Substitutions in an antibody Fv against a Caldiarchaeum subterraneum protein

The target is the polymerase nucleotidyl transferase domain-containing protein from Caldiarchaeum subterraneum.

Target sequence, possibly a single domain: MREARRRREIFQNLQHYLQKIKEAVKQLDNEARLYLFGSAARGDHIYASDVDILIVTKLHPAHVIAYLRELGFDEPFEFHVAWGERAEMYLKSADKIVEL

Starting Fv, numbered sequentially along each chain: VH: EVQLVESGAEVKKPGASVKVSCKASGYNFTVQLMHWVRQAPGQRLEWMGWIFPLAGITKYSQKFQDRVTITRDTSASTAYMELSSLRSEDTAIYYCARAPRFKFGPDTSNLNNYFEYWGQGTLVTVSS VL: QSALTQPASVSGSPGQSITISCTGTSSDIGKNGYVSWFQQHPGKAPKLMLYDVSKRPSGVSSRFSGSKSGNTASLTISGLQAEDEADYYCSSKAANNLYVFGGGTKLTVL

Computed backbone of the complex, before any changes:
């Protein structure tokens, strides 16, 4: 019940939370780029869906994710941290991508 | 309870360096930014920089970037601020400070709270 | 400008209200600068009174309120008490994730 209420709050206010995630990541790396992809980017998500976020940065993925989790950004957010060719693979393969 | 305990007062001569420590407890030191802020007598608070202890990543104010080095020892939950080439105008109280733990919810304003917990301050006196 | 502008001093009588201004630029307060206010008594570390323009941390009296318009933030203290006599500083996040403080305001309670 508490998890369902949290997910509903997040999806109903998604742009607000995406902005806060962007601010948090840019605190660590002001040059980072963030993208929404997957069902949330297409607008066809449901409350059971993940919110897939690509974070393009040279920072170590584990450090960025630990920082975001400490700030409370866990489910439903799925963080994909990449740089260079790996980041390009995400950008080329995504059906729909929205820069945050 | 979050506590930030700084090292004791120091007296230095011009041209020397000083290294102030800030021992943290009551939270996960590695995943929270630690800020350093100083205050000369009768002057404003001045932000010097921050460290993200897990990664060792730092950001410095332009004023101090050539003379300040912020470091940490994660096993001791301690941050350090070292200021080199000291001058008399560097006489000040040096504080460490950090944000509160964020509790996720509709009200995200606490993410914009950077300096809730403060160390007690370390007086550094630079005199010839 | 790398600092926020505050009046050097302000005064009021017990029970009155006073307002302290904090003026920055479009790159700090005027942008998404999240303004904080600190109270500092002599010999003590700063104490956070407000953050995110108007939010009070736990334990801070509702007599302290804040607002922002354009490049200027304001701290209002109502029902002045003797213990409110202190220095007050504002701060804001600035461009490139830098932080700036105001020069401070001495509040005297007459």

All structures and effects on binding described here come from a prediction model, and none has been measured.

Design 1. Heavy-chain Pro100Gly and Thr108Pro, both in CDR-H3, are together predicted to be very damaging. Position 100 makes no consistent contact with either residue in place. Thr108 hydrogen-bonds to target His16 and rests against target Lys20, whereas proline, having no hydroxyl, keeps only the Lys20 contact. The lost bond may matter, but both substitutions also change backbone flexibility, so their effects cannot be separated. The starting Fv remains the parent, the best design so far.

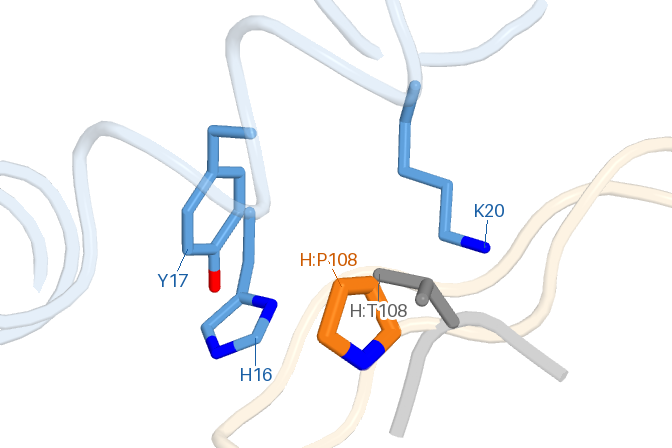
Heavy-chain Thr108Pro, with the old side chain in gray, the new one in orange, and target His16, Tyr17 and Lys20 in blue. These views use one predicted model apiece and draw its polar contacts as dashes; the text follows the consensus of the predictions, so the two can differ.

Design 2. With heavy-chain Phe52Ser and Ile57Leu in CDR-H2, the antibody is expected to be a much weaker binder. In the parent, Phe52 lies against target Leu28 and Tyr67, and Ile57 meets target Leu59. The model cannot place the variant reliably. Trading an aromatic ring for a small polar group is the more drastic change, although the leucine could also contribute. Neither is kept.

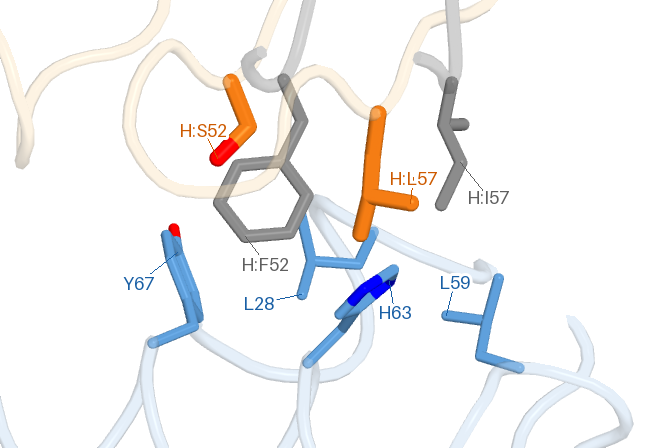
Heavy-chain Phe52Ser and Ile57Leu with target Leu28, Leu59, His63 and Tyr67.

Design 3. Heavy-chain Phe102Val, in CDR-H3, is predicted to be very harmful and is dropped. Both side chains touch target Leu71, so the contacts alone do not explain the loss. A short, branched valine may cover this hydrophobic spot less fully than a broad ring does.

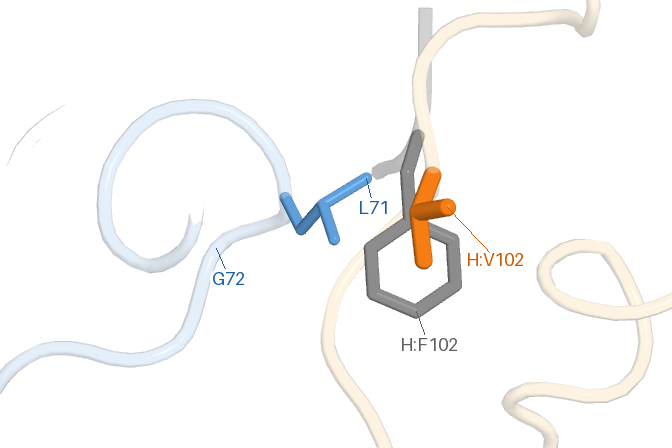
Heavy-chain Phe102Val with target Leu71 and Gly72.

Design 4. Heavy-chain Phe102Ala makes the antibody far less likely to bind, by the model. Alanine still reaches target Leu71, and light-chain Tyr34 gains packing against target Glu23. Since both smaller residues fare badly, the position probably needs the size or shape of phenylalanine: keeping a contact does not guarantee keeping its quality. The parent is unchanged.

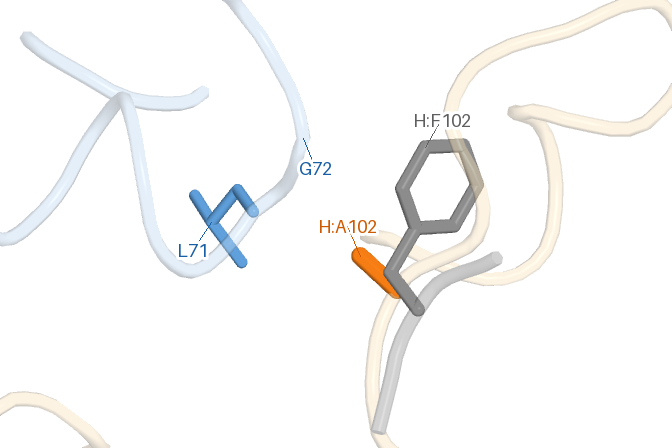
Heavy-chain Phe102Ala with target Leu71 and Gly72.

Design 5. The CDR-H2 substitution heavy-chain Ala55Val is predicted to be severely damaging. Alanine's methyl group sits against target His63, and with valine the model finds no dependable binding arrangement. There may be too little room for a branched side chain, though no clash can be confirmed. Alanine stays.

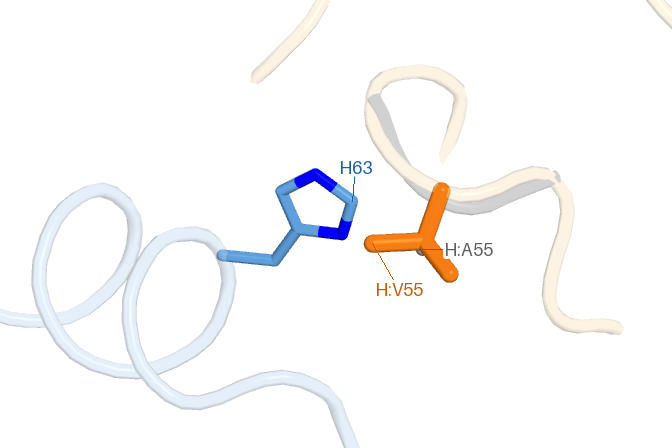
Heavy-chain Ala55Val with target His63.

Design 6. Light-chain Asn96Ser, in CDR-L3, is predicted to be harmless, with no clear gain. Asparagine hydrogen-bonds to target Asn30, which the shorter serine only grazes. That bond appears dispensable, perhaps because water can satisfy the same polar groups. The parent keeps its asparagine.

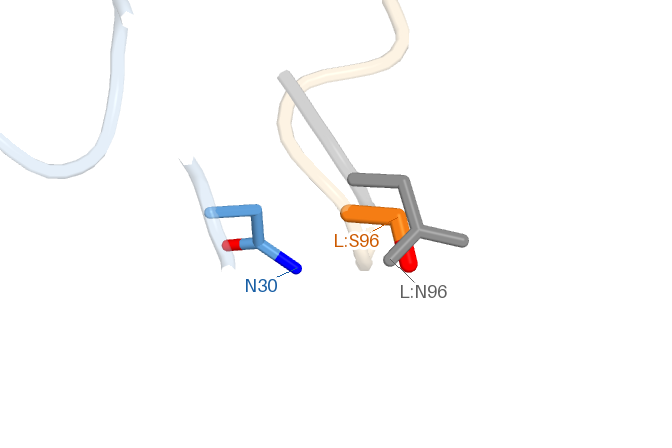
Light-chain Asn96Ser with target Asn30.

Design 7. Combining heavy-chain Val31Lys in CDR-H1 with light-chain Tyr34Thr in CDR-L1 is expected to give a much weaker binder. In the parent, Val31 touches target Glu70 and Tyr34 hydrogen-bonds to target Glu23. Lysine near a glutamate looks attractive, but the variant has no trustworthy placement in which to look for a salt bridge. Threonine may be too short to reach its partner, lysine may fit poorly, or both. The pair is discarded.

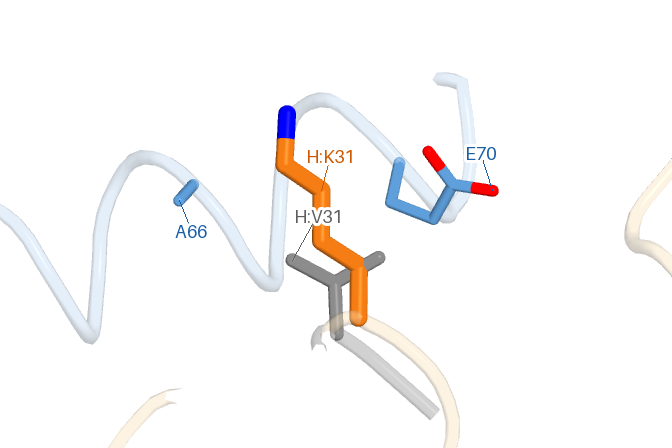
Heavy-chain Val31Lys with target Ala66 and Glu70.

Design 8. Heavy-chain Trp50Val in CDR-H2 and light-chain Tyr99Thr in CDR-L3 are jointly predicted to be very harmful. Both original residues meet target Gln27, the tryptophan through packing and the tyrosine through a hydrogen bond. Shrinking them plausibly removes the walls around that glutamine, but the modelled complex is too uncertain to show this, and neither substitution is tested alone. The parent stands.

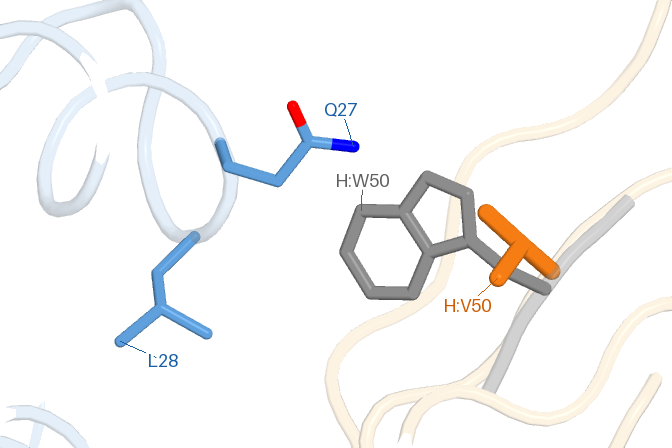
Heavy-chain Trp50Val with target Gln27 and Leu28.

Design 9. With heavy-chain Leu111Pro in CDR-H3, the antibody is expected to be a stronger binder. Leucine touches target Lys20, Leu71 and Phe73, while proline retains only Leu71. Elsewhere, heavy-chain Phe102 gains contact with target Gly72, and heavy-chain Thr108 loses its hydrogen bond to target His16. These changes do not obviously add up to a gain. One possibility is that proline's restricted backbone holds the loop in a shape suited to the target. This design becomes the parent.

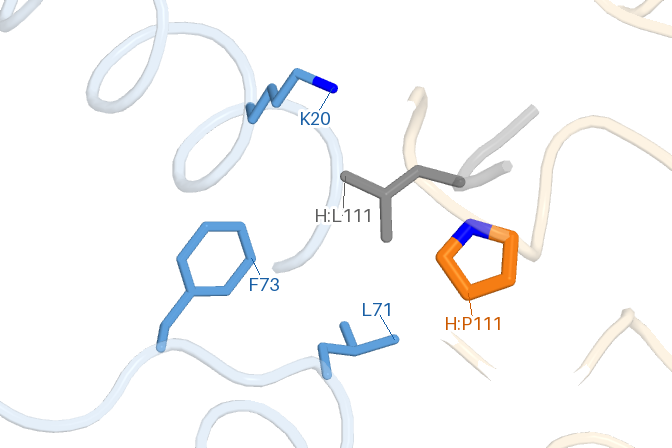
Heavy-chain Leu111Pro with target Lys20, Leu71 and Phe73.

Design 10. Heavy-chain Thr108Pro, now made alone, leaves the antibody far less likely to bind, by the model. In this parent, threonine only brushes target His16 and Lys20, yet replacing it leaves no convincing docked structure. That suggests a backbone problem, since proline removes an amide hydrogen and limits how the loop can bend. The same effect could have contributed in design 1. Threonine is retained.

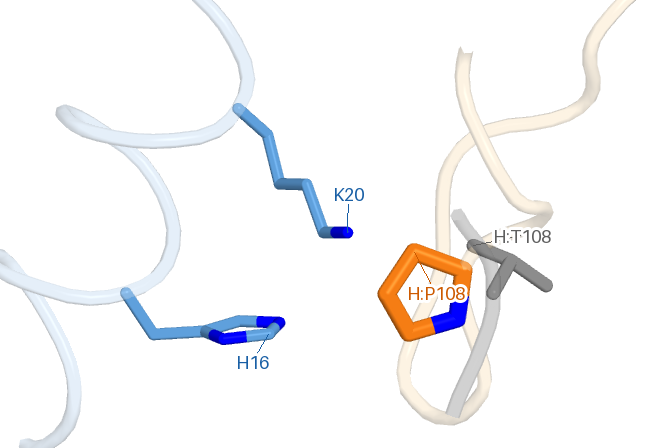
Heavy-chain Thr108Pro with target His16 and Lys20.

Design 11. In CDR-H3, heavy-chain Arg101Gln is predicted to be tolerated, leaving binding about the same. Arginine forms a salt bridge with target Glu70 in the starting Fv but has no persistent contact in the current parent, and glutamine has none either. There seems to be little left for the charge to do. The substitution is not carried forward.

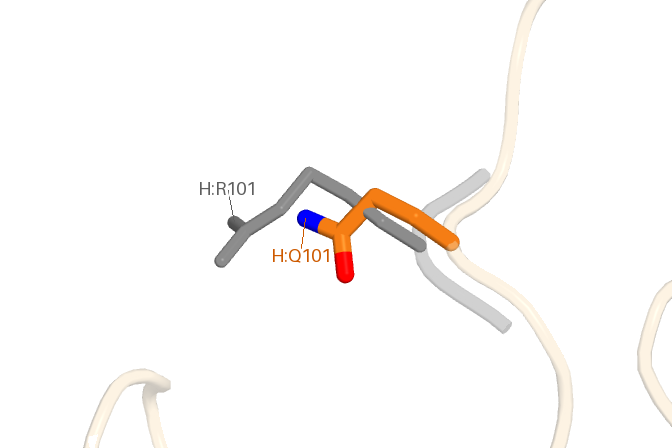
Heavy-chain Arg101Gln, with no target residue near enough to be drawn.

Design 12. Light-chain Lys93Gln, in CDR-L3, is expected to give a weaker binder. Both residues hydrogen-bond to target Gln27. Meanwhile, heavy-chain Phe104 picks up target Phe77, and heavy-chain Phe102 loses target Gly72. The charged lysine may be the better hydrogen-bond donor, or the interface may shift unfavorably; the contacts do not settle which. Lysine stays.

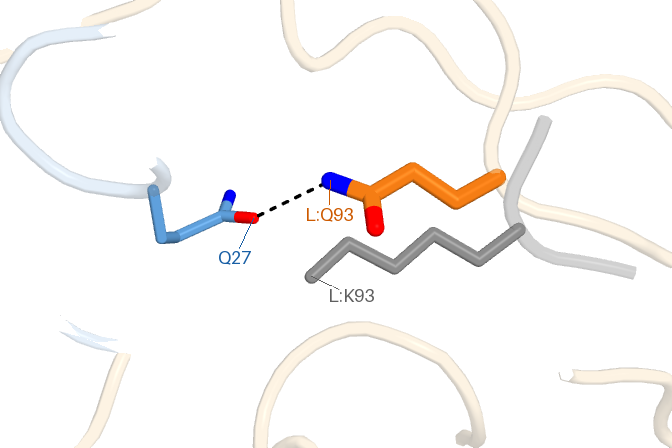
Light-chain Lys93Gln with target Gln27.

Design 13. Heavy-chain Pro106Tyr, in CDR-H3, is predicted to be highly damaging. Proline nestles against target Glu9, and its backbone hydrogen-bonds to target His16, whereas tyrosine makes no lasting contact. Heavy-chain Phe102 also loses target Leu71, although heavy-chain Thr108 gains packing against target His16. Changes spread along the loop suggest that this proline helps position its neighbors. The parent is kept.

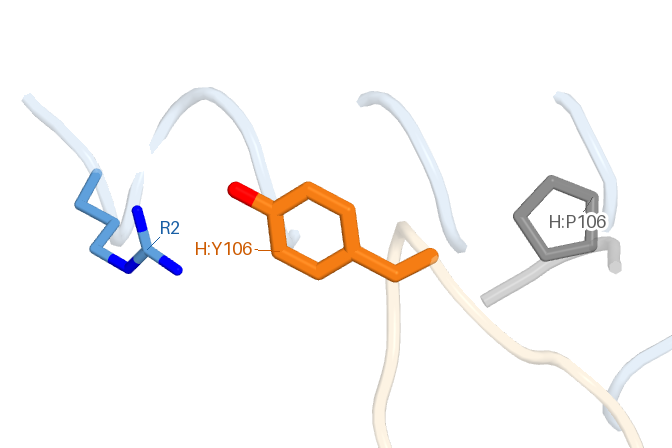
Heavy-chain Pro106Tyr with target Arg2, the old binder superimposed on the new pose.

Design 14. Heavy-chain Val31Gly in CDR-H1 and Phe52Tyr in CDR-H2 are together predicted to be advantageous. Valine rests against target Ala66 and Glu70, while glycine only skims target Tyr67 and Glu70. Tyrosine preserves the ring's packing against target Leu28, His63 and Tyr67 and adds hydrogen bonds to the backbone of the latter two. Heavy-chain Asn28 also gains a hydrogen bond to target Glu70, while heavy-chain Phe102 loses target Gly72. The added hydroxyl is an appealing explanation, but glycine may help CDR-H1 settle, and neither can be credited alone. Both pass into the new parent.

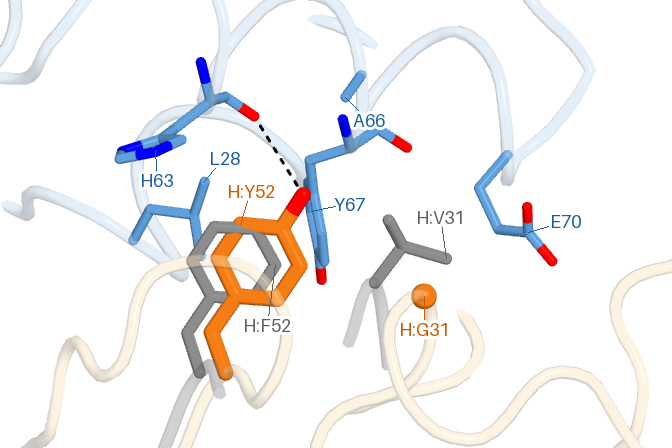
Heavy-chain Val31Gly and Phe52Tyr with target Leu28, His63, Ala66, Tyr67 and Glu70.

Design 15. With heavy-chain Leu54Lys in CDR-H2, the antibody is much less likely to bind, by the model. Leucine scarcely reaches target Ala66. Lysine makes fuller contact with it, but heavy-chain Pro106 loses its packing against target Glu9. Alanine offers no partner for a positive charge, which may be costly there and may shift the fit elsewhere. Leucine is retained.

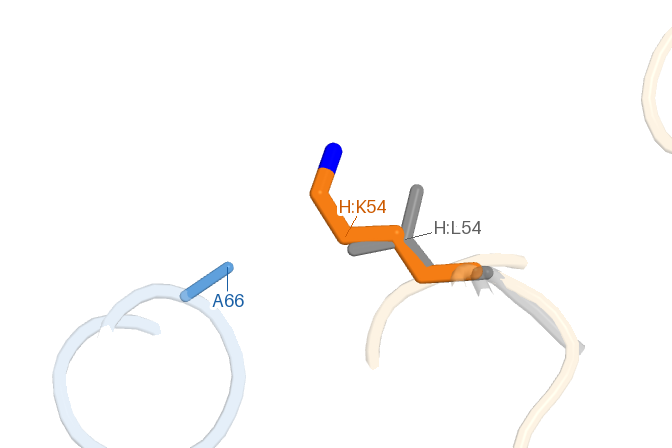
Heavy-chain Leu54Lys with target Ala66.

The best design overall is design 14, which carries heavy-chain Val31Gly, Phe52Tyr and Leu111Pro with an unchanged light chain. Its interface is modelled with confidence, and it is expected to be a much stronger binder than the starting Fv.

Final sequence: VH: EVQLVESGAEVKKPGASVKVSCKASGYNFTGQLMHWVRQAPGQRLEWMGWIYPLAGITKYSQKFQDRVTITRDTSASTAYMELSSLRSEDTAIYYCARAPRFKFGPDTSNPNNYFEYWGQGTLVTVSS VL: QSALTQPASVSGSPGQSITISCTGTSSDIGKNGYVSWFQQHPGKAPKLMLYDVSKRPSGVSSRFSGSKSGNTASLTISGLQAEDEADYYCSSKAANNLYVFGGGTKLTVL

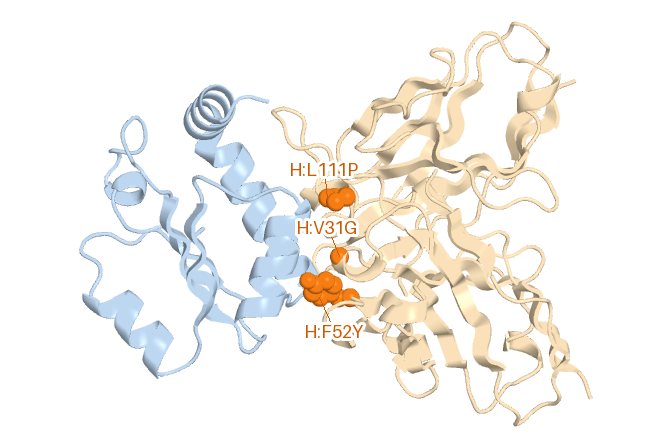
The whole final complex, with the target in pale blue, the binder in pale orange and the side chains that differ from the start as orange spheres.

Against this target, the predictions favor aromatic residues on a well-shaped CDR-H3. Heavy-chain Phe102 covers target Leu71 and Phe73, while heavy-chain Phe104, never varied, spans target Arg6, Ile10, Tyr17, Gly72 and Phe73. Proline is favored at heavy-chain positions 106 and 111. In CDR-H2, the preferred arrangement has a small alanine at 55 beside target His63 and a ring at 52, best seen as tyrosine paired with glycine at heavy-chain 31.

The light chain supplies polar partners: Lys93 and Tyr99 for target Gln27, and Tyr34 for target Glu23. Support for those tyrosines, as for heavy-chain Trp50, comes only from their contacts and from paired substitutions. Light-chain 96 accepts serine, and heavy-chain 101 accepts glutamine in the Pro111 background.

The predictions argue against shrinking heavy-chain Phe102, replacing light-chain Lys93 with glutamine, or giving the heavy chain lysine at 54, valine at 55, tyrosine at 106 or proline at 108.